# Side-chain recognition between a minibinder and a halobacterial lyase/dioxygenase

The target was a lyase/dioxygenase from Halobacteria, or possibly one domain of it.

Target sequence: MISPNAFFHVALKVPDVGEAVAFYREHLNGDLIEHEQPNEEATGATAVEHAALMVGDKHLYVFDRAPYEAAGLVDELPYGVLHFGYTVDDVDAAVADLADDVSFVMEPTVFGDLKVAFFEDPAGTRIELLEYVD

Starting binder sequence: ETKIEGFKRDAEELSKKKGGKEMVRLMLIQMLMEVQQSSDPKAKSKKDALKAIAKRLFPNFEFNDSNQ

Predicted starting complex, target first:
């Protein structure tokens, strides 16, 4: 059993990023952090319109296509939740505790000051564990 | 030009914008997560290309390649 520190974020696939941004800003007091339109020549993951907001002190990321969908790694995905994440004190320890009980999609991986891992719940929902390392 | 090679060029440009490097990291994480699950014959080369991008843009990039 692991005990996360906090819910950190949810990532959504939405049909219209601008409409989603307006919705969260108008109705949930979301603060827009970043909104990027792809240029007409963009390909792969950067061909994705995306935005990041803070809503209720938590991150919300919205995409018109998942980055891996846009990169051609999977077929078209349904709209809705792509994944959500929790912060933990030690990703390696958390993964070791869960290892025999869950299906991992990504083992601990370090990107600069961030270590992450992904696993699935029984329904196949992807859950991210995040550790900010200093 | 493959979609991964297009991403390589566009990630360089996006990483220079305010908040763009964090978004590139988030996209790389998601793509690396998915490519490990892929049975595509080209999955290995796509994974290697993504790892190369991650290593160049993020210090201390460490990736467990458990699906060898």
């Amino acid at each position: 059993m692991i005990s996360p520190n906090a819910f950190f974020h949810v990532a959504l696939k939405v049909p219209d990023v601008g409409e989603a941004v307006a919705f969260y800003r108008e109705h949930l007091n979301g603060d827009l952090i970043e909104h990027e339109q792809p240029n007409e020549e963009a390909t792969g993951a950067t061909a994705v319109e995306h935005a990041a907001l803070m809503v209720g002190d938590k991150h919300l990321y919205v995409f018109d296509r998942a980055p891996y969908e846009a990169a051609g790694l999977v077929d078209e995905l349904p709209y809705g939740v792509l994944h959500f994440g929790y912060t933990v004190d030690d990703v390696d320890a958390a993964v070791a505790d869960l290892a025999d009980d869950v299906s991992f999609v990504m083992e601990p991986t370090v990107f600069g000051d961030l270590k992450v891992a992904f696993f699935e719940d029984p329904a196949g929902t992807r859950i991210e564990l995040l550790e900010y390392v200093d | 030009e493959t979609k991964i090679e297009g991403f390589k060029r566009d990630a360089e440009e996006l990483s220079k914008k305010k908040g763009g490097k964090e978004m590139v990291r988030l996209m790389l994480i998601q793509m690396l997560m998915e490519v490990q699950q892929s049975s595509d014959p080209k999955a290995k080369s796509k994974k290697d290309a993504l790892k190369a991008i991650a290593k160049r843009l993020f210090p201390n990039f460490e990736f467990n390649d458990s699906n060898q």

All structures were computed rather than measured, so every effect on binding is a prediction.

## 1. Position 32

With serine in place of the binder's Leu32, the target was predicted to be held more weakly than by the starting design. Leu32, on the second helix, had rested against target Phe111, whereas serine only grazed that ring and Met106. Binder Leu28 gained contact with Phe111, but binder Leu14 and Lys17 lost interactions with target Glu36. A small polar group was probably a poor cover for the aromatic ring. The mutation was dropped.

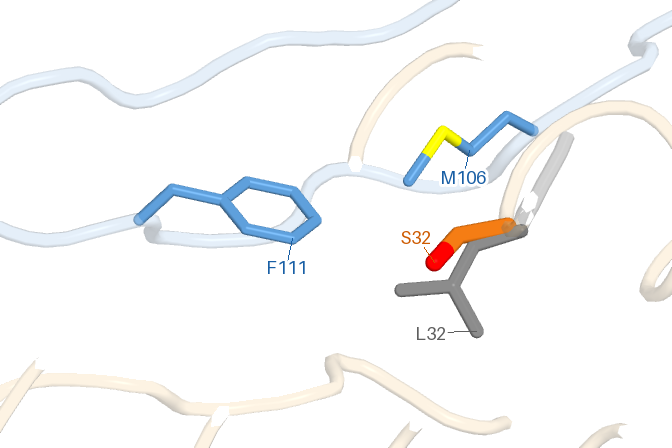
Serine (new side chain, orange) in place of Leu32 (old side chain, gray), with target Met106 and Phe111 (blue). Here and below, any dashes link polar atoms that lie close in one sampled model; some don't hold up in repeat predictions, and the text doesn't count them.

## 2. Positions 25, 29 and 31

Given tyrosine in place of both Arg25 and Ile29, and tryptophan in place of Met31, the binder's modelled hold loosened greatly. No reliable bound arrangement emerged. On the second helix, Arg25 had formed a salt bridge with target Asp113, Ile29 had fitted among target Phe111, Val116 and Phe118, and Met31 had covered the patch around target Pro67. The aromatic rings may have been too bulky, although their effects could not be separated. The starting design stayed.

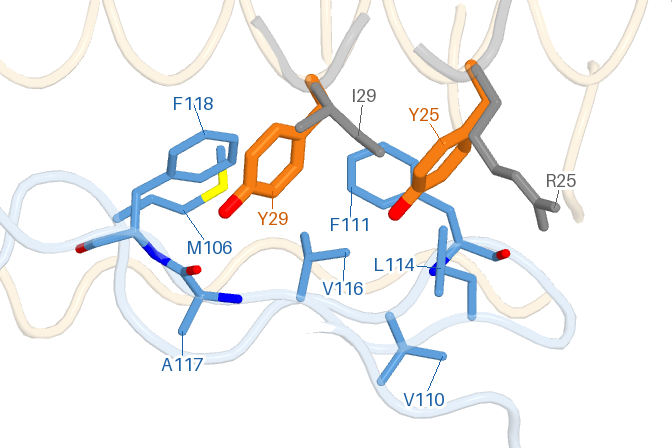
Tyrosines in place of Ile29 and Arg25, overlaid on the earlier pose beside target Phe111, Leu114, Val116 and Phe118.

## 3. Positions 29, 37 and 61

For the design with methionine in place of Ile29, phenylalanine in place of Gln37 and valine in place of Phe61, predicted affinity fell sharply. The binder could not be placed with confidence. Its Ile29 and loop residue Phe61 had both leaned on target Phe111, while Gln37 had touched target Val105. Reshaping the cluster around Phe111 from both sides may have spoiled its fit. None of the mutations was kept.

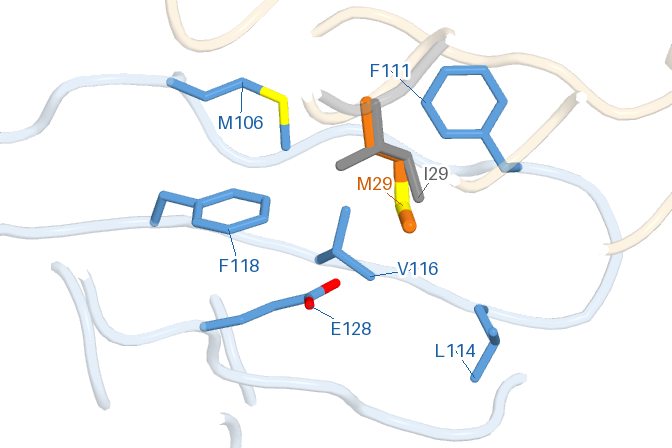
Methionine in place of Ile29, near target Phe111, Val116 and Phe118.

## 4. Positions 9, 26 and 62

With phenylalanine in place of Arg9, histidine in place of Leu26 and serine in place of Glu62, the target was expected to be held about as tightly as before. Phe9, on the first helix, reached target Ala45, where arginine had hardly engaged the surface. On the second helix, His26 gave up leucine's contact with target Phe63 but added a hydrogen bond to target Tyr61. Ser62 preserved the loop's hydrogen bond to target Val110, presumably because it joined backbone to backbone. Gains and losses may have cancelled, and the starting design remained the best design so far.

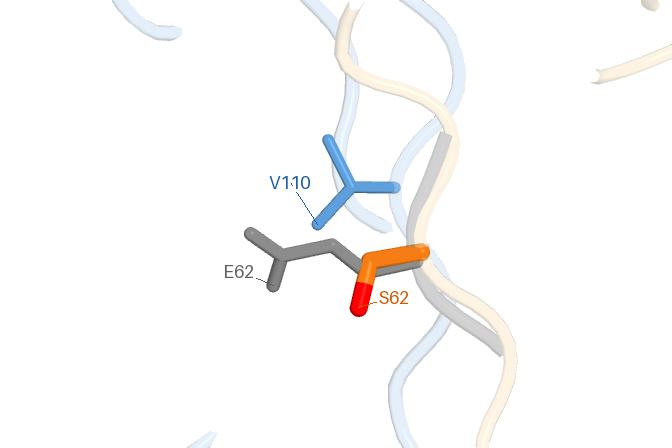
Serine in place of Glu62, beside target Val110.

## 5. Positions 31, 33 and 61

When the binder carried valine in place of Met31, glutamate in place of Met33 and tyrosine in place of Phe61, its computed hold weakened severely, and its position on the target became uncertain. Met31 had spread over target Ala45, Pro67, Tyr68, Ala71 and Leu73, and Met33 had reached a patch including target Val105, Met106 and Phe118. Phe61 had adjoined target Phe111. Shortening one methionine and replacing the other with a charge plausibly undermined the helix's nonpolar face, but no single cause was isolated. The design was set aside.

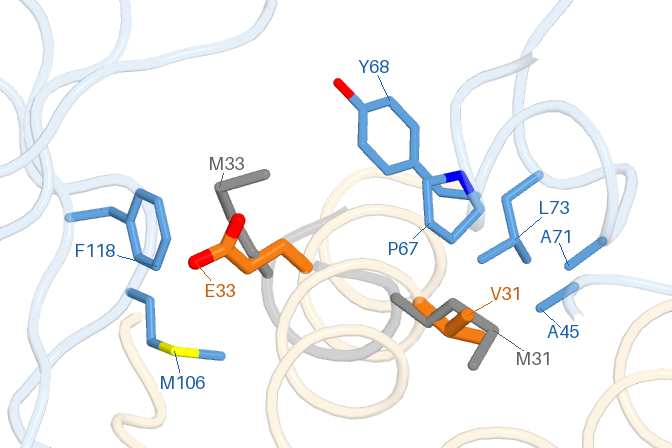
Glutamate in place of Met33 and valine in place of Met31, overlaid on the earlier pose with target Pro67, Tyr68, Met106 and Phe118.

## 6. Position 7

For asparagine in place of Phe7, predicted affinity dropped far below that of the best design so far. The ring had projected from the first helix onto target Ala45 and Thr46, and without it no dependable complex was modelled. So large an effect from so modest a footprint suggested that Phe7 might also brace the binder's own fold, which a small amide would do poorly. Phenylalanine was retained.

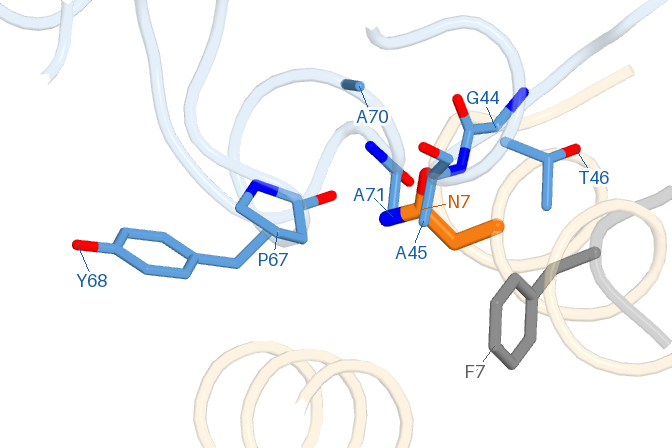
Asparagine in place of Phe7, overlaid on the earlier pose near target Ala45, Thr46 and Pro67.

## 7. Position 30

With methionine in place of Gln30, the target was predicted to be held more tightly. Glutamine, midway along the second helix, had lain against target Pro67, Tyr68 and His83. Methionine kept those neighbours and also reached target Phe63 and Leu82, although binder Met33 lost touch with Tyr68. This largely nonpolar hollow probably suited a flexible thioether better than an amide, which is costly to withdraw from water without a hydrogen-bond partner. The Met30 design became the best design so far.

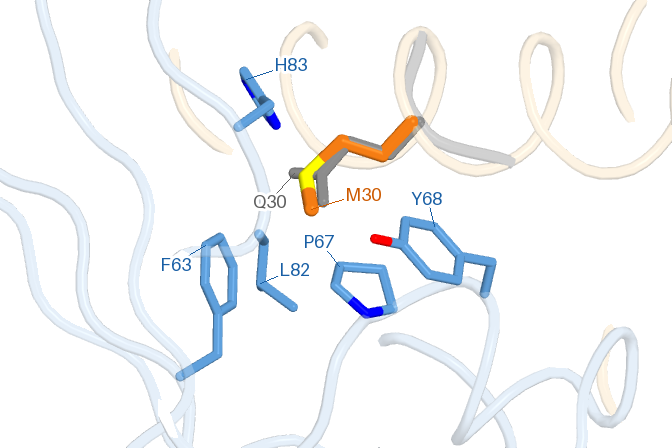
Methionine in place of Gln30, among target Phe63, Pro67, Tyr68, Leu82 and His83.

## 8. Position 33

Once histidine stood in place of Met33, the binder's predicted hold loosened relative to the Met30 design. Histidine still met target Met106, Phe118 and Arg126 but no longer touched Val105, and binder Asn64 lost its hydrogen bond to target Glu107. A rigid, polar ring seemed less able than methionine to follow this surface. Met33 stayed.

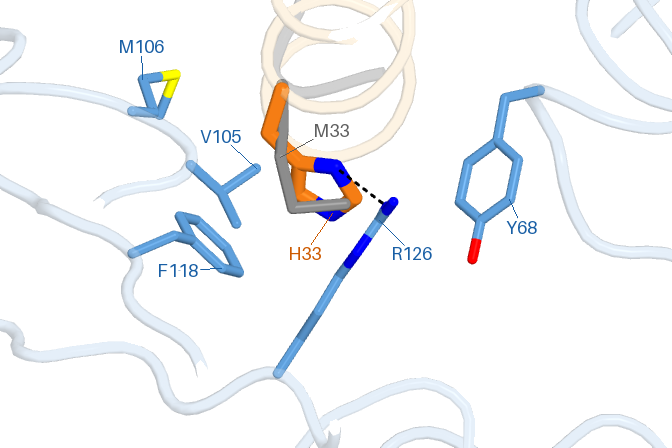
Histidine in place of Met33, with target Val105, Met106, Phe118 and Arg126.

## 9. Position 26

For aspartate in place of Leu26, computed affinity fell steeply. Leucine had nestled against target Tyr61 and Phe63, whereas aspartate found no lasting partner. Binder Leu14 and Lys17 also lost their packing against target Glu36. A short carboxylate beside aromatic rings probably paid for shedding water and received nothing in return. The mutation was discarded.

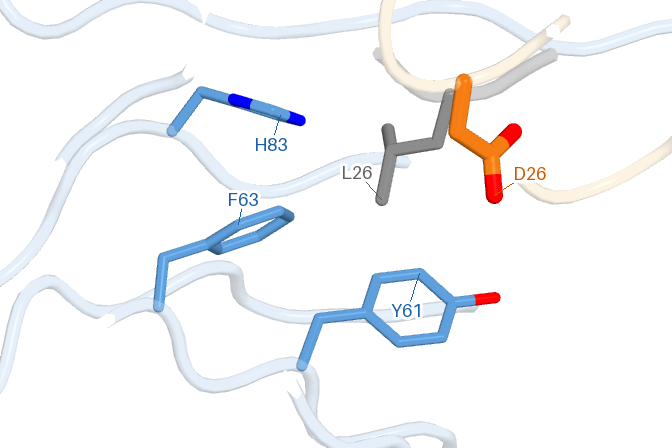
Aspartate in place of Leu26, near target Tyr61, Phe63 and His83.

## 10. Positions 32, 33 and 63

With methionine in place of Leu32, glutamate in place of Met33 and tyrosine in place of the binder's Phe63, the target was expected to be held more weakly. Met32 merely brushed target Phe111, against which leucine had sat. Glu33 kept methionine's neighbours and added a salt bridge to target Arg126. In the terminal loop, Tyr63 stayed on target Thr109 but left Met106, and Asn64 parted from target Glu107. The new ion pair apparently did not offset the combined losses, and the design was not carried forward.

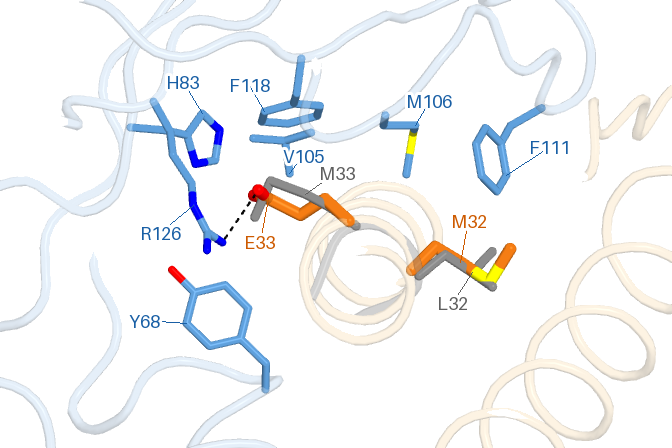
Glutamate in place of Met33 and methionine in place of Leu32, with target Met106, Phe111, Phe118 and Arg126.

## 11. Position 26

Given lysine in place of Leu26, the binder's modelled hold was about unchanged. Lysine lost leucine's contact with target Phe63 but still lay along Tyr61, while forming hydrogen bonds to target His9 and His83 and a salt bridge to target Glu128. These bonds may only have repaid the cost of burying a charge. The nearby Glu128 also offered a possible reason for aspartate's poor showing, since like charges repel. Leucine was kept.

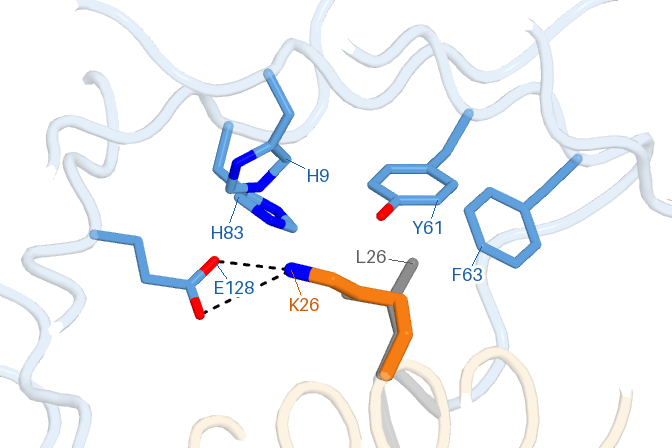
Lysine in place of Leu26, with target His9, Tyr61, Phe63, His83 and Glu128.

## 12. Positions 33, 54 and 62

For the design with alanine in place of Met33, glutamate in place of Ala54 and glutamine in place of Glu62, predicted affinity fell by a wide margin. Ala33 touched target Met106 and Phe118 but fell short of Val105 and Arg126. Glu54, on the third helix, set a charge against target Phe111 where a methyl group had been. Gln62 lost the backbone hydrogen bond to target Val110, and its loop neighbours also shed contacts. Any of these changes could have contributed, and none was adopted.

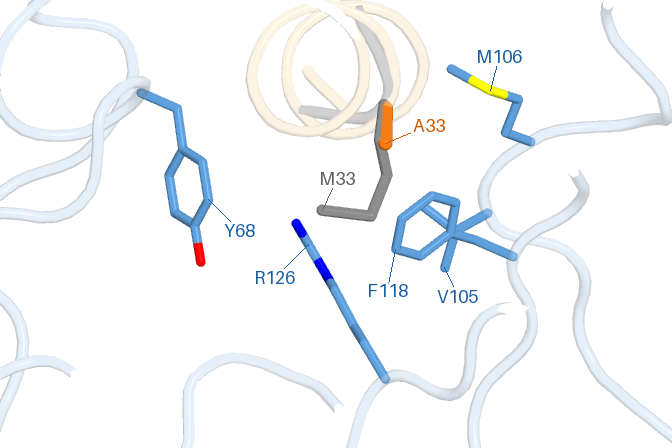
Alanine in place of Met33, near target Val105, Met106, Phe118 and Arg126.

## 13. Positions 17, 29 and 36

With phenylalanine in place of Lys17, threonine in place of Ile29 and lysine in place of Gln36, the target was predicted to be held far more weakly. No convincing binding geometry was found. Lys17 had paired with target Glu36, Ile29 had filled the space by target Phe111, Val116 and Phe118, and Gln36 had only skimmed target Val105 and Met106. Removing an ion pair while putting a hydroxyl into a nonpolar site was a plausible cause. The Met30 design stood.

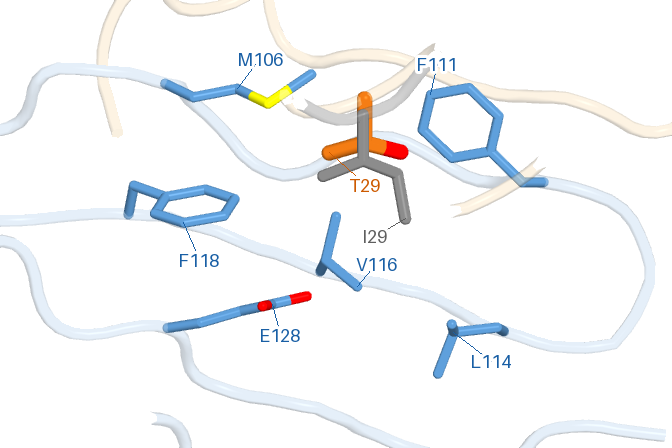
Threonine in place of Ile29, overlaid on the earlier pose with target Phe111, Val116 and Phe118.

## 14. Positions 10, 29 and 37

When the binder carried serine in place of Asp10, lysine in place of Ile29 and arginine in place of Gln37, its computed hold slackened greatly, leaving no trustworthy model of the complex. Asp10 had touched target Thr46, and Gln37 had hydrogen-bonded to the backbone of target Val105. A charge in the hydrophobic seat of Ile29 was a likely liability, though it was not tested alone. All three mutations were dropped.

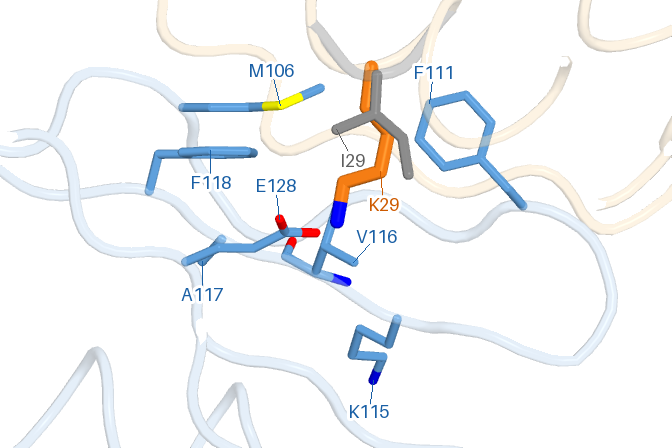
Lysine in place of Ile29, overlaid on the earlier pose near target Phe111, Val116, Phe118 and Glu128.

## 15. Position 17

For leucine in place of Lys17, predicted affinity declined relative to the best design so far. From the loop after the first helix, lysine had lain against target Glu36 and formed a salt bridge with it. Leucine scarcely reached that residue and had no charge to offer, which suggested that the ion pair was useful. Lys17 was retained.

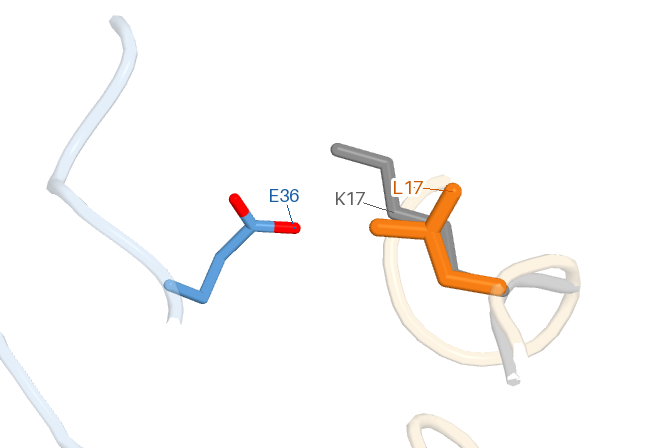
Leucine in place of Lys17, beside target Glu36.

## 16. Position 23

With leucine in place of Met23, the target was expected to be held less tightly. Methionine, early in the second helix, had extended to target His50, Tyr61 and Phe63. Leucine kept His50 but met target Glu36 instead of Tyr61 and Phe63, and contacts elsewhere were both gained and lost. Reach and shape seemed to matter here, since leucine is also hydrophobic but shorter and branched. Met23 stayed.

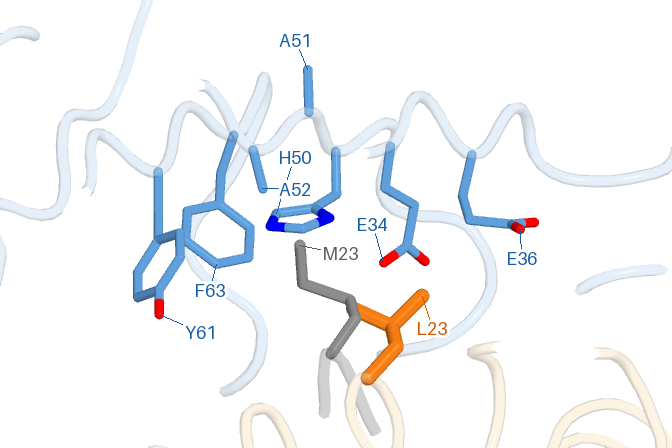
Leucine in place of Met23, with target Glu36, His50, Tyr61 and Phe63.

## 17. Positions 25, 26 and 29

Given alanine in place of Arg25, tyrosine in place of Leu26 and glutamate in place of Ile29, the binder's predicted hold loosened drastically. Its placement was too uncertain to reveal new contacts. Alanine could supply neither arginine's salt bridge to target Asp113 nor its hydrogen bond to the backbone of target Phe111. Tyrosine may have crowded target Tyr61 and Phe63, and glutamate would have brought a charge to isoleucine's nonpolar site. The individual effects were unresolved, and the design was set aside.

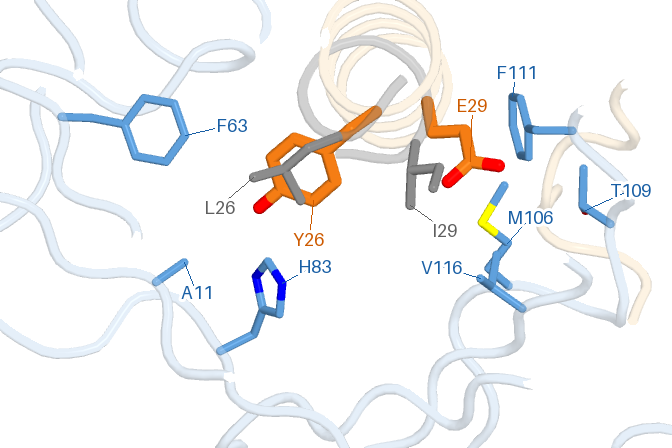
Glutamate in place of Ile29 and tyrosine in place of Leu26, overlaid on the earlier pose with target Phe63, His83, Phe111 and Val116.

## 18. Positions 3, 13 and 63

For the design with aspartate in place of Lys3, glutamine in place of Glu13 and tyrosine in place of the binder's Phe63, predicted affinity rose. Contacts at the mutated sites did not explain why. Like their predecessors, Asp3 touched target Gly44 and Ala71, Gln13 on the first helix had no steady partner, and Tyr63 lay on target Met106 and Thr109. Elsewhere, binder Met33 regained target Tyr68 and Ser38 hydrogen-bonded to the backbone of target Leu73, while Gln37 lost its bond to target Val105. No mutation could be credited alone, and all three joined Met30 in the best design so far.

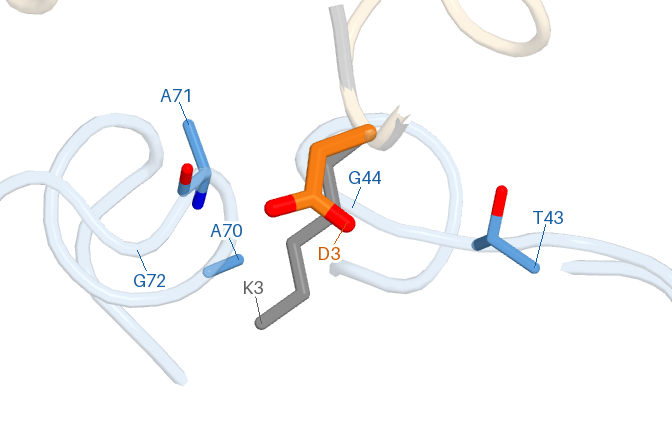
Aspartate in place of Lys3, near target Thr43, Gly44 and Ala71.

## 19. Position 63

With lysine in place of the binder's Tyr63, the target was predicted to be held more weakly. The ring's contacts with target Met106 and Thr109 disappeared, and lysine made only glancing contact with target Val110. Binder Ser38 also let go of target Leu73. A broad aromatic face, whether phenylalanine or tyrosine, appeared to suit this loop position better than a flexible charged chain. Tyr63 was kept.

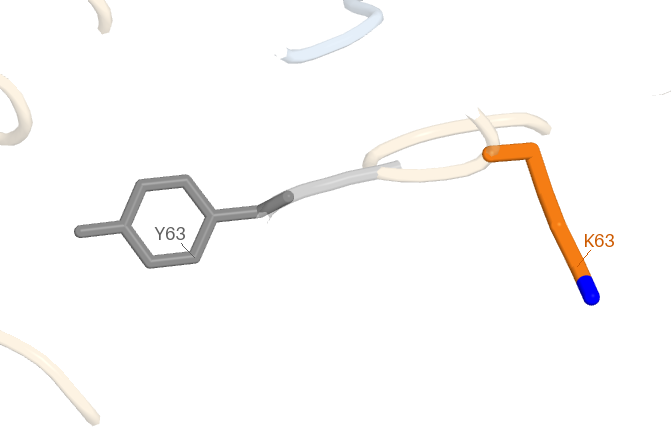
Lysine in place of Tyr63, with the old binder overlaid on the new pose and no target residue near enough to be drawn.

## The resulting binder

Design 18 was the best overall, and its predicted binding was far better than that of the starting design, with a confidently modelled interface. It carried aspartate in place of Lys3, glutamine in place of Glu13, methionine in place of Gln30 and tyrosine in place of Phe63.

Final binder sequence: ETDIEGFKRDAEQLSKKKGGKEMVRLMLIMMLMEVQQSSDPKAKSKKDALKAIAKRLFPNFEYNDSNQ

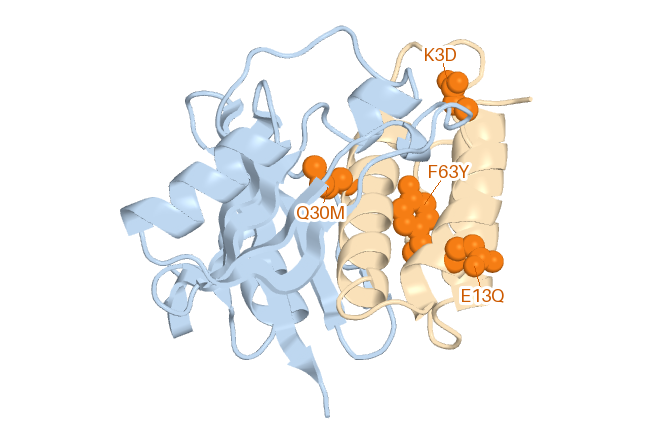
The whole final complex, with the target pale blue, the binder pale orange and the side chains that differ from the start as orange spheres.

## What the predictions favored

The predictions favored a nonpolar face on the binder's second helix, built largely from long, flexible side chains. Single mutations supported methionine at position 23 against target Tyr61 and Phe63, at position 30 against target Phe63, Pro67 and Tyr68, and at position 33 against target Val105, Met106 and Phe118. They also supported leucine at position 32 beside target Phe111. Every design that altered Arg25, Ile29 or Met31 fared far worse, which argued for keeping them, although none was changed alone.

Position 26 allowed more variety. Leucine and lysine did about equally well, as did histidine in the company of other mutations. A polar side chain seemed acceptable there if it found partners, which aspartate did not.

Around this core, the models favored phenylalanine at binder position 7, a positive charge at position 17 facing target Glu36, and an aromatic ring at position 63, next to the loop's backbone bond with target Val110. They weighed against shortening the hydrophobic anchors, adding several bulky rings to the central helix at once, and placing unpartnered polar or charged groups on the target's nonpolar patches.